A lone tryptophan sits at a site otherwise made of hydrophobic side chains, serines and charged groups, on an S1-like domain-containing protein from Coprobacillaceae. The binder is an 82-residue minibinder.

Target sequence: MRIRRFHLNQIRYNKTEYSASLKASILRIGFSLPIRASLQDDKLICLDGHKRLSALEDILKENPDYKRGDYVYVEIMDNGDSRSNDSWRRRNLH

Starting binder: QKLLDAIEMTPAEFAEFLKWNMEYLKGVKANAKEMDDDEKAEHKEFKKYMMGPIGKVKKLIEKQASEADKKVFDSFMKLLMQ

Folding the sequences together gives this model.
Amino acid sequence: MRIRRFHLNQIRYNKTEYSASLKASILRIGFSLPIRASLQDDKLICLDGHKRLSALEDILKENPDYKRGDYVYVEIMDNGDSRSNDSWRRRNLH
Amino acid sequence: QKLLDAIEMTPAEFAEFLKWNMEYLKGVKANAKEMDDDEKAEHKEFKKYMMGPIGKVKKLIEKQASEADKKVFDSFMKLLMQ
Repeated sequence: MRIRRFHLNQIRYNKTEYSASLKASILRIGFSLPIRASLQDDKLICLDGHKRLSALEDILKENPDYKRGDYVYVEIMDNGDSRSNDSWRRRNLH
Repeated sequence: QKLLDAIEMTPAEFAEFLKWNMEYLKGVKANAKEMDDDEKAEHKEFKKYMMGPIGKVKKLIEKQASEADKKVFDSFMKLLMQ
């Protein structure tokens, strides 16, 4: 299991529409689960968590001093070993 | 160092990871009365997720971790199990 801390600008993700309730939840409670990503040629590619990263991007644009900062923890997925913690993926839809 | 082979973190990195996750758990405690069903489900999935890393290092922490790292681990577990 590889979990590492990354700055938002180090993660390649798709800017994705998210619900106002998701953004509000992140502001009130914070980030809950690590982002899942693949590390390919020194590039960190988001596999799951696009909506949460999109919401965090907008939170930071609106308030650069956001209390939890501009970094997240990422679980780096190696080839063929992504079976743990699959249940949270279904809820977050990417 | 050997603590970290199970999860590929230094003791200091693991302690920072737990402190970061403690901020989420403090947010849950502060908002418990007003959390919606999605937020409650996310908290349940978070608790389930964290048992993986915890299970991998628990014995190593008990045997090898500094008192400071043990204290962080104990504080995190108290928040997690509340």

All structures here are computed, and every verdict on binding comes from a prediction of the interface, not a measurement. Each design mutates the current lead, which at first is the starting binder.

## Design 1

Would E23P, E45K and F46V make this binder worse at binding the target or better? Prediction: neither.

In the first helix, P23 only grazes target R68, which the glutamate rests against. In the second, K45 gives up marginal contacts and the smaller V46 loosens from target S32. New packing against target L33 by binder F17 and W20 may compensate.

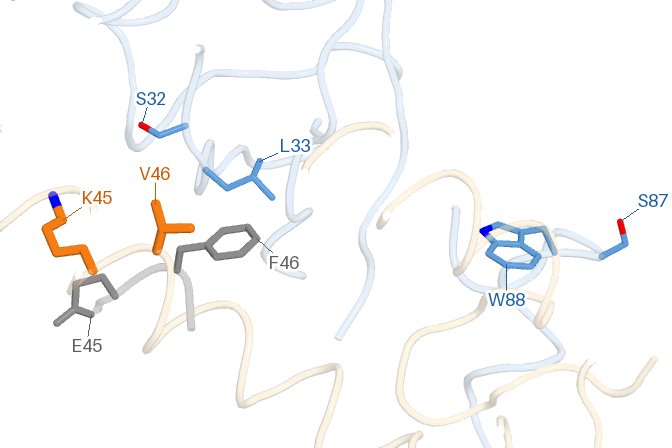
F46V and E45K near target S32, L33 and W88, with old side chains gray, new ones orange and target residues blue. Each close-up shows one of several predicted models, with close polar atoms joined by dashes; the text goes by what most predictions agree on, which may be fewer bonds.

## Design 2

If E42Q and Y49I were the only differences from the current lead, would binding stay the same? Prediction: no, it would decrease.

Binder Y49, in the second helix, lies against target I3, L33, P34 and E75 and hydrogen-bonds to E75. Isoleucine, shorter and without a hydroxyl, keeps only L33. Q42 trades a hydrogen bond to target S32 for packing on L33 and W88. Either change could be responsible.

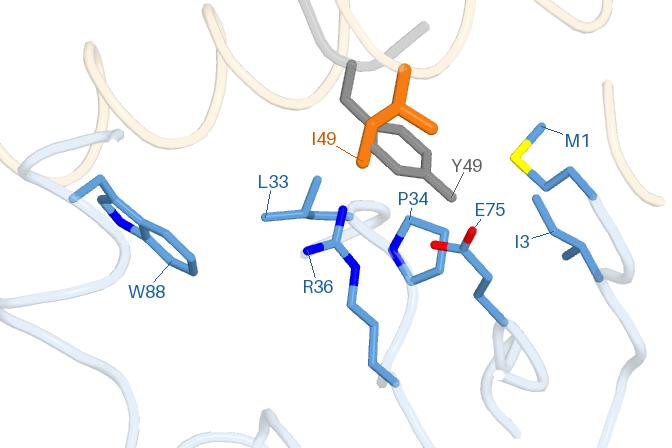
Y49I near target I3, L33, P34 and E75.

## Design 3

Judge the variant with I7L, N31Y and P53A: does binding drop? Prediction: no, it holds steady.

Binder Y31 loses asparagine's hydrogen bond to the target R28 backbone but lies against R28 and I29, perhaps an even trade. A53 still meets target M1, and loop position 7 stays peripheral.

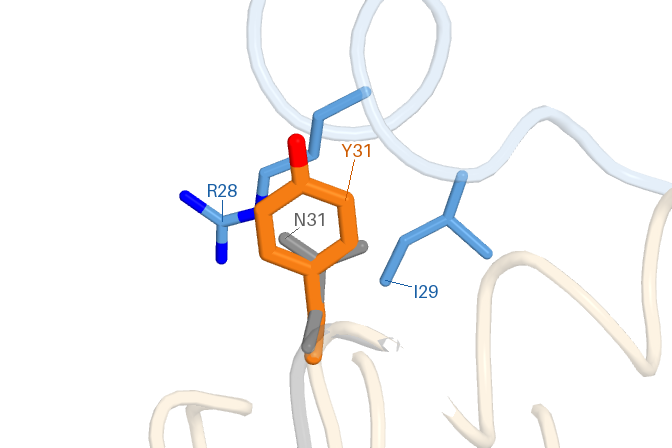
N31Y beside target R28 and I29.

## Design 4

Is the effect of E34P, E39A and E42R on affinity positive, negative or null? Prediction: strongly negative.

Binder E39, in the second helix, forms a salt bridge with target R28 and a hydrogen bond with S25. Alanine can make neither. R42 loses the hydrogen bond to target S32, and P34 a faint touch on R28. Removing acids beside an arginine is a plausible cause.

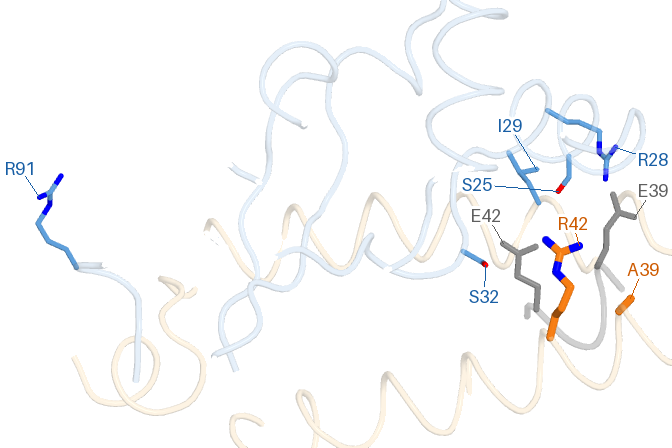
E42R and E39A near target S25, R28, I29 and S32.

## Design 5

Would F17D, G27M and E39Y weaken binding or strengthen it? Prediction: weaken it greatly.

The binder has no reliable modelled placement, so only the old contacts offer clues. Aspartate puts a charge where binder F17 covers target I3 and Y73, tyrosine removes the acid that pairs with target R28, and methionine adds bulk near target I29.

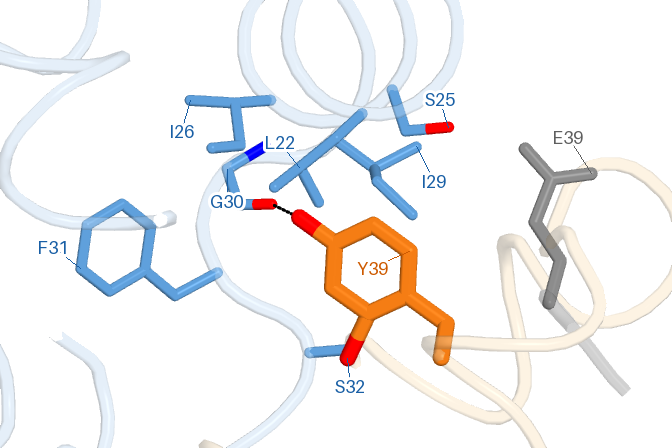
E39Y with target S25, I29 and their neighbours.

## Design 6

With E42Q and Y49V as the only changes, would binding remain the same? Prediction: no, it would decrease.

Binder V49 reaches target L33 and P34 but not I3 or E75, while Q42 again lacks the bond to target S32. Small branched side chains seem poor substitutes for this tyrosine, although E42Q accompanies both attempts.

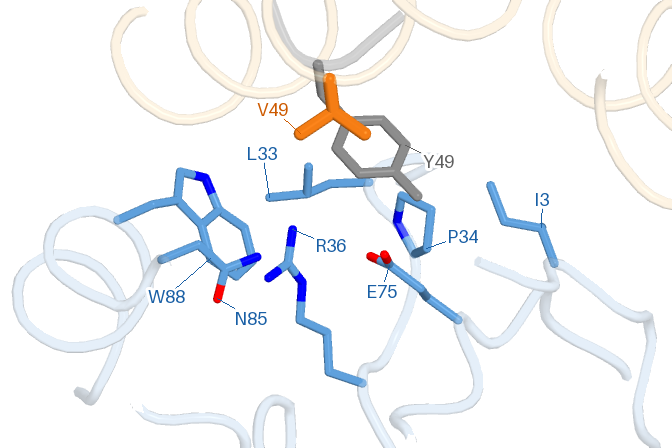
Y49V near target I3, L33, P34 and E75.

## Design 7

Consider F17R, Y24Q and E45T: does binding drop? Prediction: yes, sharply.

The complex cannot be modelled with confidence. Two aromatic rings leave the binder's first helix: F17, over target I3 and Y73, and Y24, over target I29, F31 and S32. Polar replacements probably suit these largely hydrophobic patches badly. Binder E45 has little contact to lose.

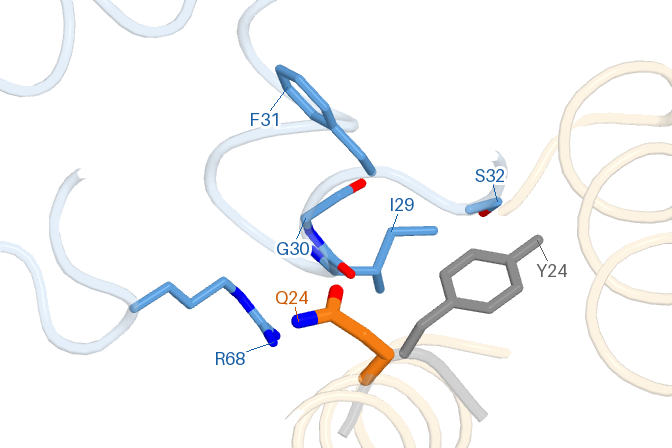
Y24Q with target I29, F31 and S32.

## Design 8

Do E16D and W20Y have a positive, negative or null effect on affinity? Prediction: positive.

Binder Y20 keeps tryptophan's contacts with target R68, Y71 and Y73, gives up F31, and adds a hydrogen bond to the Y71 backbone. Position 16 only brushes target Y73 either way, so the tyrosine is the likelier contributor. This design becomes the current lead.

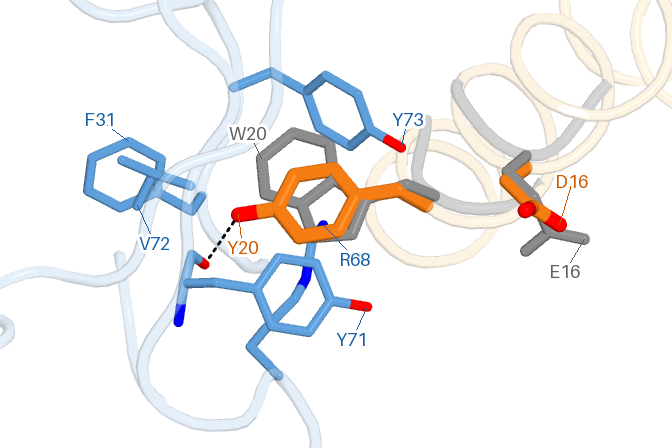
W20Y and E16D near target F31, R68, Y71 and Y73.

## Design 9

Would E8D, V28A and E39R make binding worse or better? Prediction: much worse.

The new contacts look attractive: binder D8 forms a salt bridge with target R4, and R39 hydrogen-bonds to target S25 and G30. Binder position 28 stays marginal. But a positive charge now replaces the acid that pairs with target R28, and binder Y20 loses its hold on target R68. Those losses may outweigh the gains.

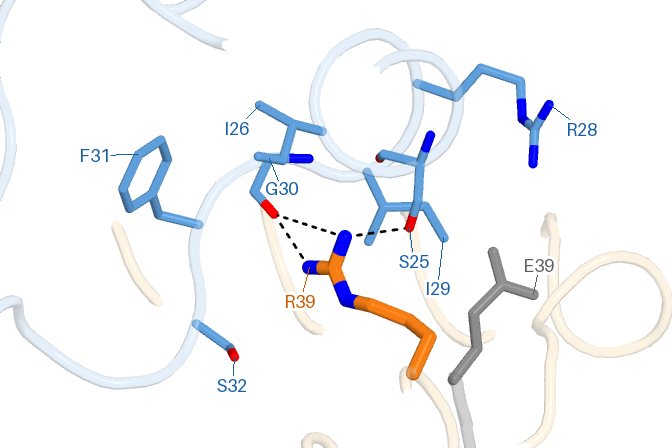
E39R near target S25, R28 and G30.

## Design 10

If F46L, P53V and L60A alone were introduced, would binding be unchanged? Prediction: no, it would increase.

Binder L46 rests on target L33 as well as S32, suggesting that flexible leucine fits better than the ring. V53 keeps proline's contact with target M1, and position 60 lies off the interface. Binder A6 and Y20 gain backbone hydrogen bonds with target M1 and S32, respectively. The credit cannot be divided, and all three mutations enter the current lead.

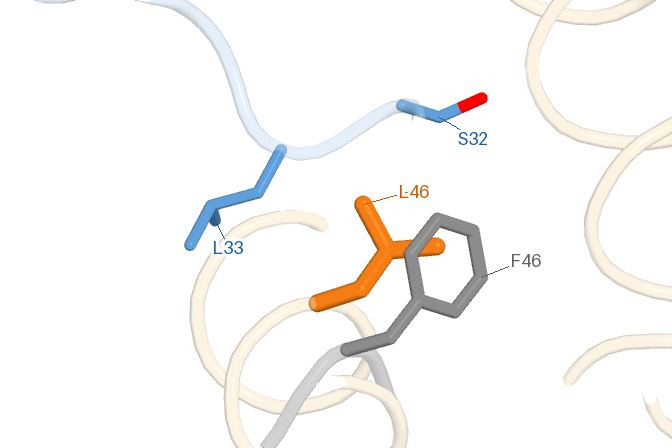
F46L beside target S32 and L33.

## Design 11

Judge E8L with K48L: does binding fall? Prediction: no, it holds steady.

In the binder's loop, L8 still lies against target R2 and keeps the backbone hydrogen bond to R4, which needs no particular side chain. L48 loses only a fleeting contact with target D86.

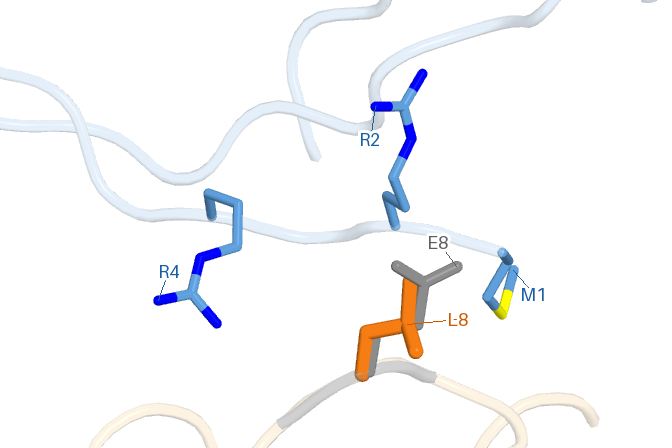
E8L near target M1, R2 and R4.

## Design 12

Is the effect of D16E, Y24V and E45S positive, negative or null? Prediction: strongly negative for affinity.

Binder Y24 spans target I29, G30, F31 and S32, whereas valine reaches only S32. That lost coverage is a likely cause. S45 also leaves target W88, E16 stays marginal, and binder Y20 slips off target S32.

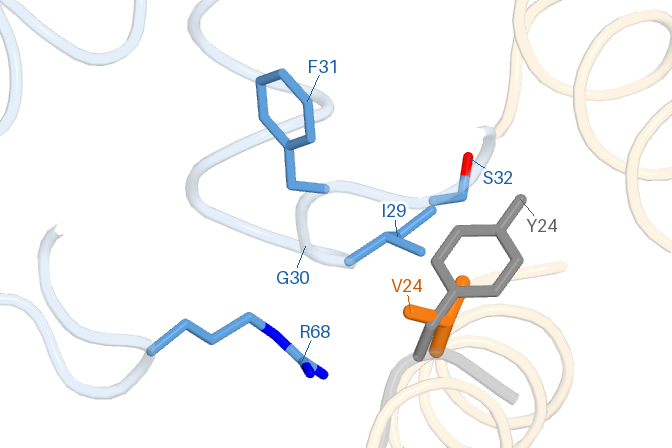
Y24V near target I29, G30, F31 and S32.

## Design 13

Would V28I and E45I hurt binding or help it? Prediction: neither.

The longer binder I28 settles against target I29, but binder M35 loses that contact. I45 exchanges target W88 for L33 and removes an acid close to target D86. These trades appear to cancel.

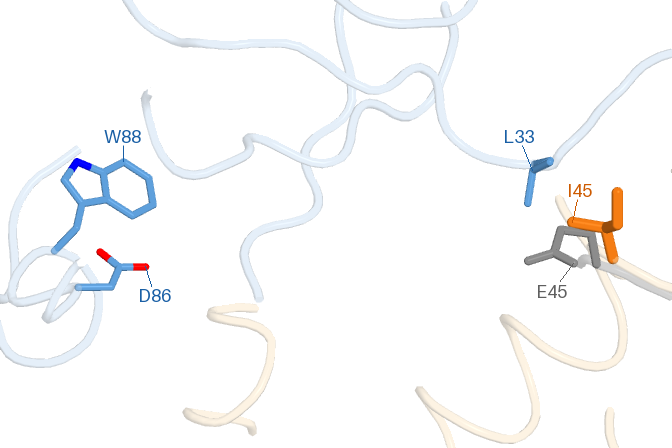
E45I near target L33, D86 and W88.

## Design 14

Would binding stay the same with only M9F and E42A changed? Prediction: no, it would decrease.

Binder F9 meets target I3 and Y73 just as methionine does, and A42 loses only faint contacts. These local changes explain little, though binder Y20 again parts from target S32.

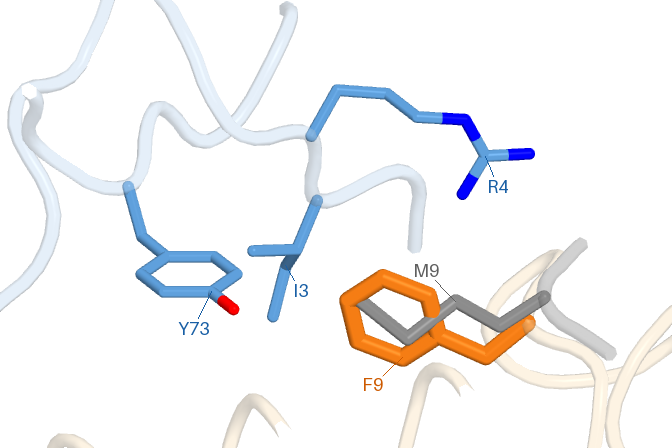
M9F near target I3, R4 and Y73.

## Design 15

Take I7G, N31Q and L46F: does binding drop? Prediction: yes, it drops.

Binder Q31 preserves the hydrogen bond to target R28, and F46 touches the same residues as leucine. G7, with no side chain, loses its packing on target M1, and binder Y20 detaches from target S32. These losses may matter, as may the returning ring's fit.

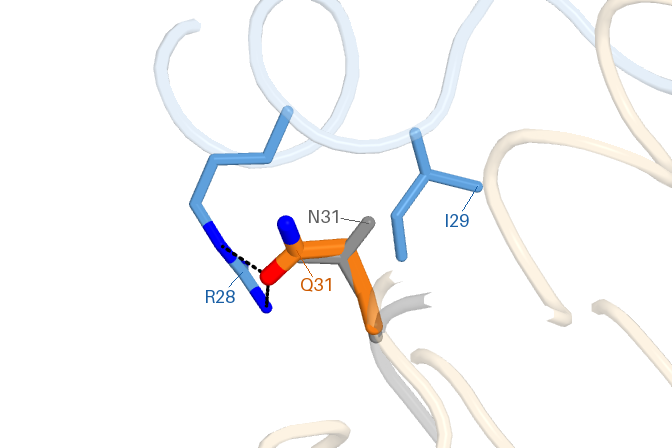
N31Q beside target R28 and I29.

## Design 16

Is the effect of I7E and Y24F on affinity positive, negative or null? Prediction: negative.

Charged binder E7 scarcely meets target M1, and binder A6 loses its backbone bond there. F24, lacking the hydroxyl, keeps target I29, G30 and S32 but not F31. Binder Y20 also leaves target S32. Either mutation could account for the decline.

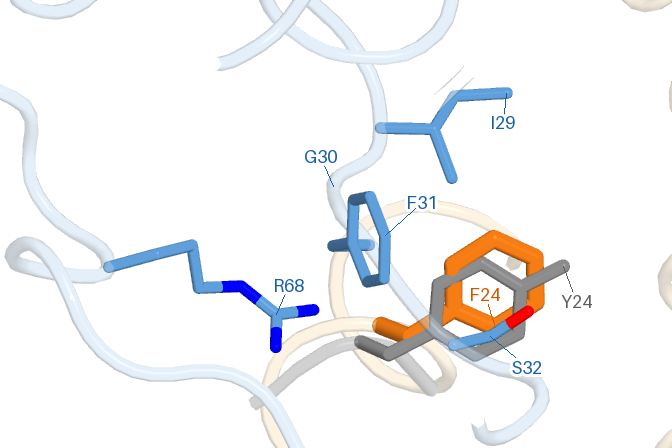
Y24F near target I29, G30, F31 and S32.

## Design 17

Would E23D and A41V make binding worse or better? Prediction: neither.

Binder D23 gains a salt bridge with target R68, while V41 loses alanine's contact with target W88. The two may offset each other, or both may matter little.

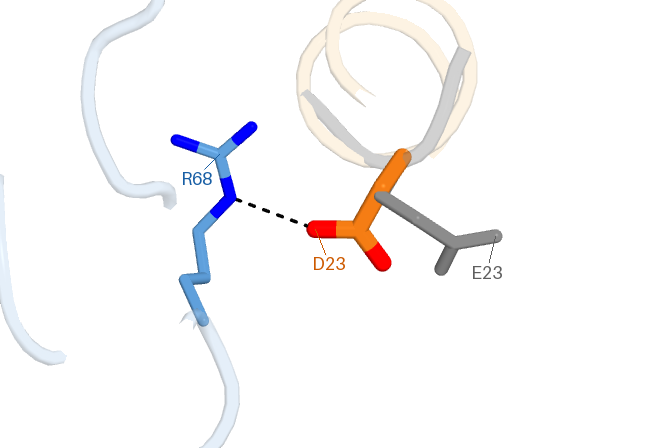
E23D beside target R68.

## What this target wants

The best design overall is design 10, which carries E16D, W20Y, F46L, P53V and L60A. It has a confidently modelled interface and is predicted to bind better than the starting binder.

Final binder: QKLLDAIEMTPAEFADFLKYNMEYLKGVKANAKEMDDDEKAEHKELKKYMMGVIGKVKKAIEKQASEADKKVFDSFMKLLMQ

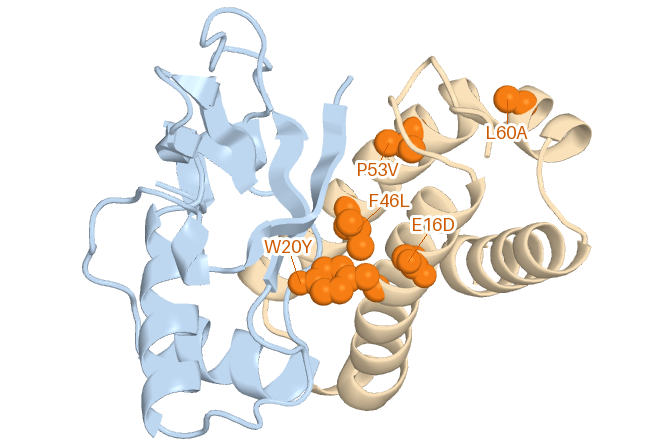
The final complex, with the target pale blue, the binder pale orange and side chains that differ from the start as orange spheres.

Because mutations arrive in groups, single-position preferences are inferences. In the binder's first helix, the predictions favor an aromatic face: F17 on target I3 and Y73, Y20 hydrogen-bonding to the target Y71 backbone and reaching S32, and Y24 across target I29 to S32.

In the second helix, they favor the acid E39 for target R28 and S25, leucine at 46 for target L33, and Y49, whose ring and hydroxyl together serve target I3, P34 and E75. The binder's early loop appears to need a hydrophobic side chain at 7 beside target M1, while positions 8, 23, 31 and 45 tolerate some variety.

The predictions disfavor charge at binder position 17, smaller side chains at 24 or 49, and replacing E39. Every design that changes E42 also fares worse, though its contacts do not clearly show why. An extra salt bridge is, by itself, no sign of better predicted binding.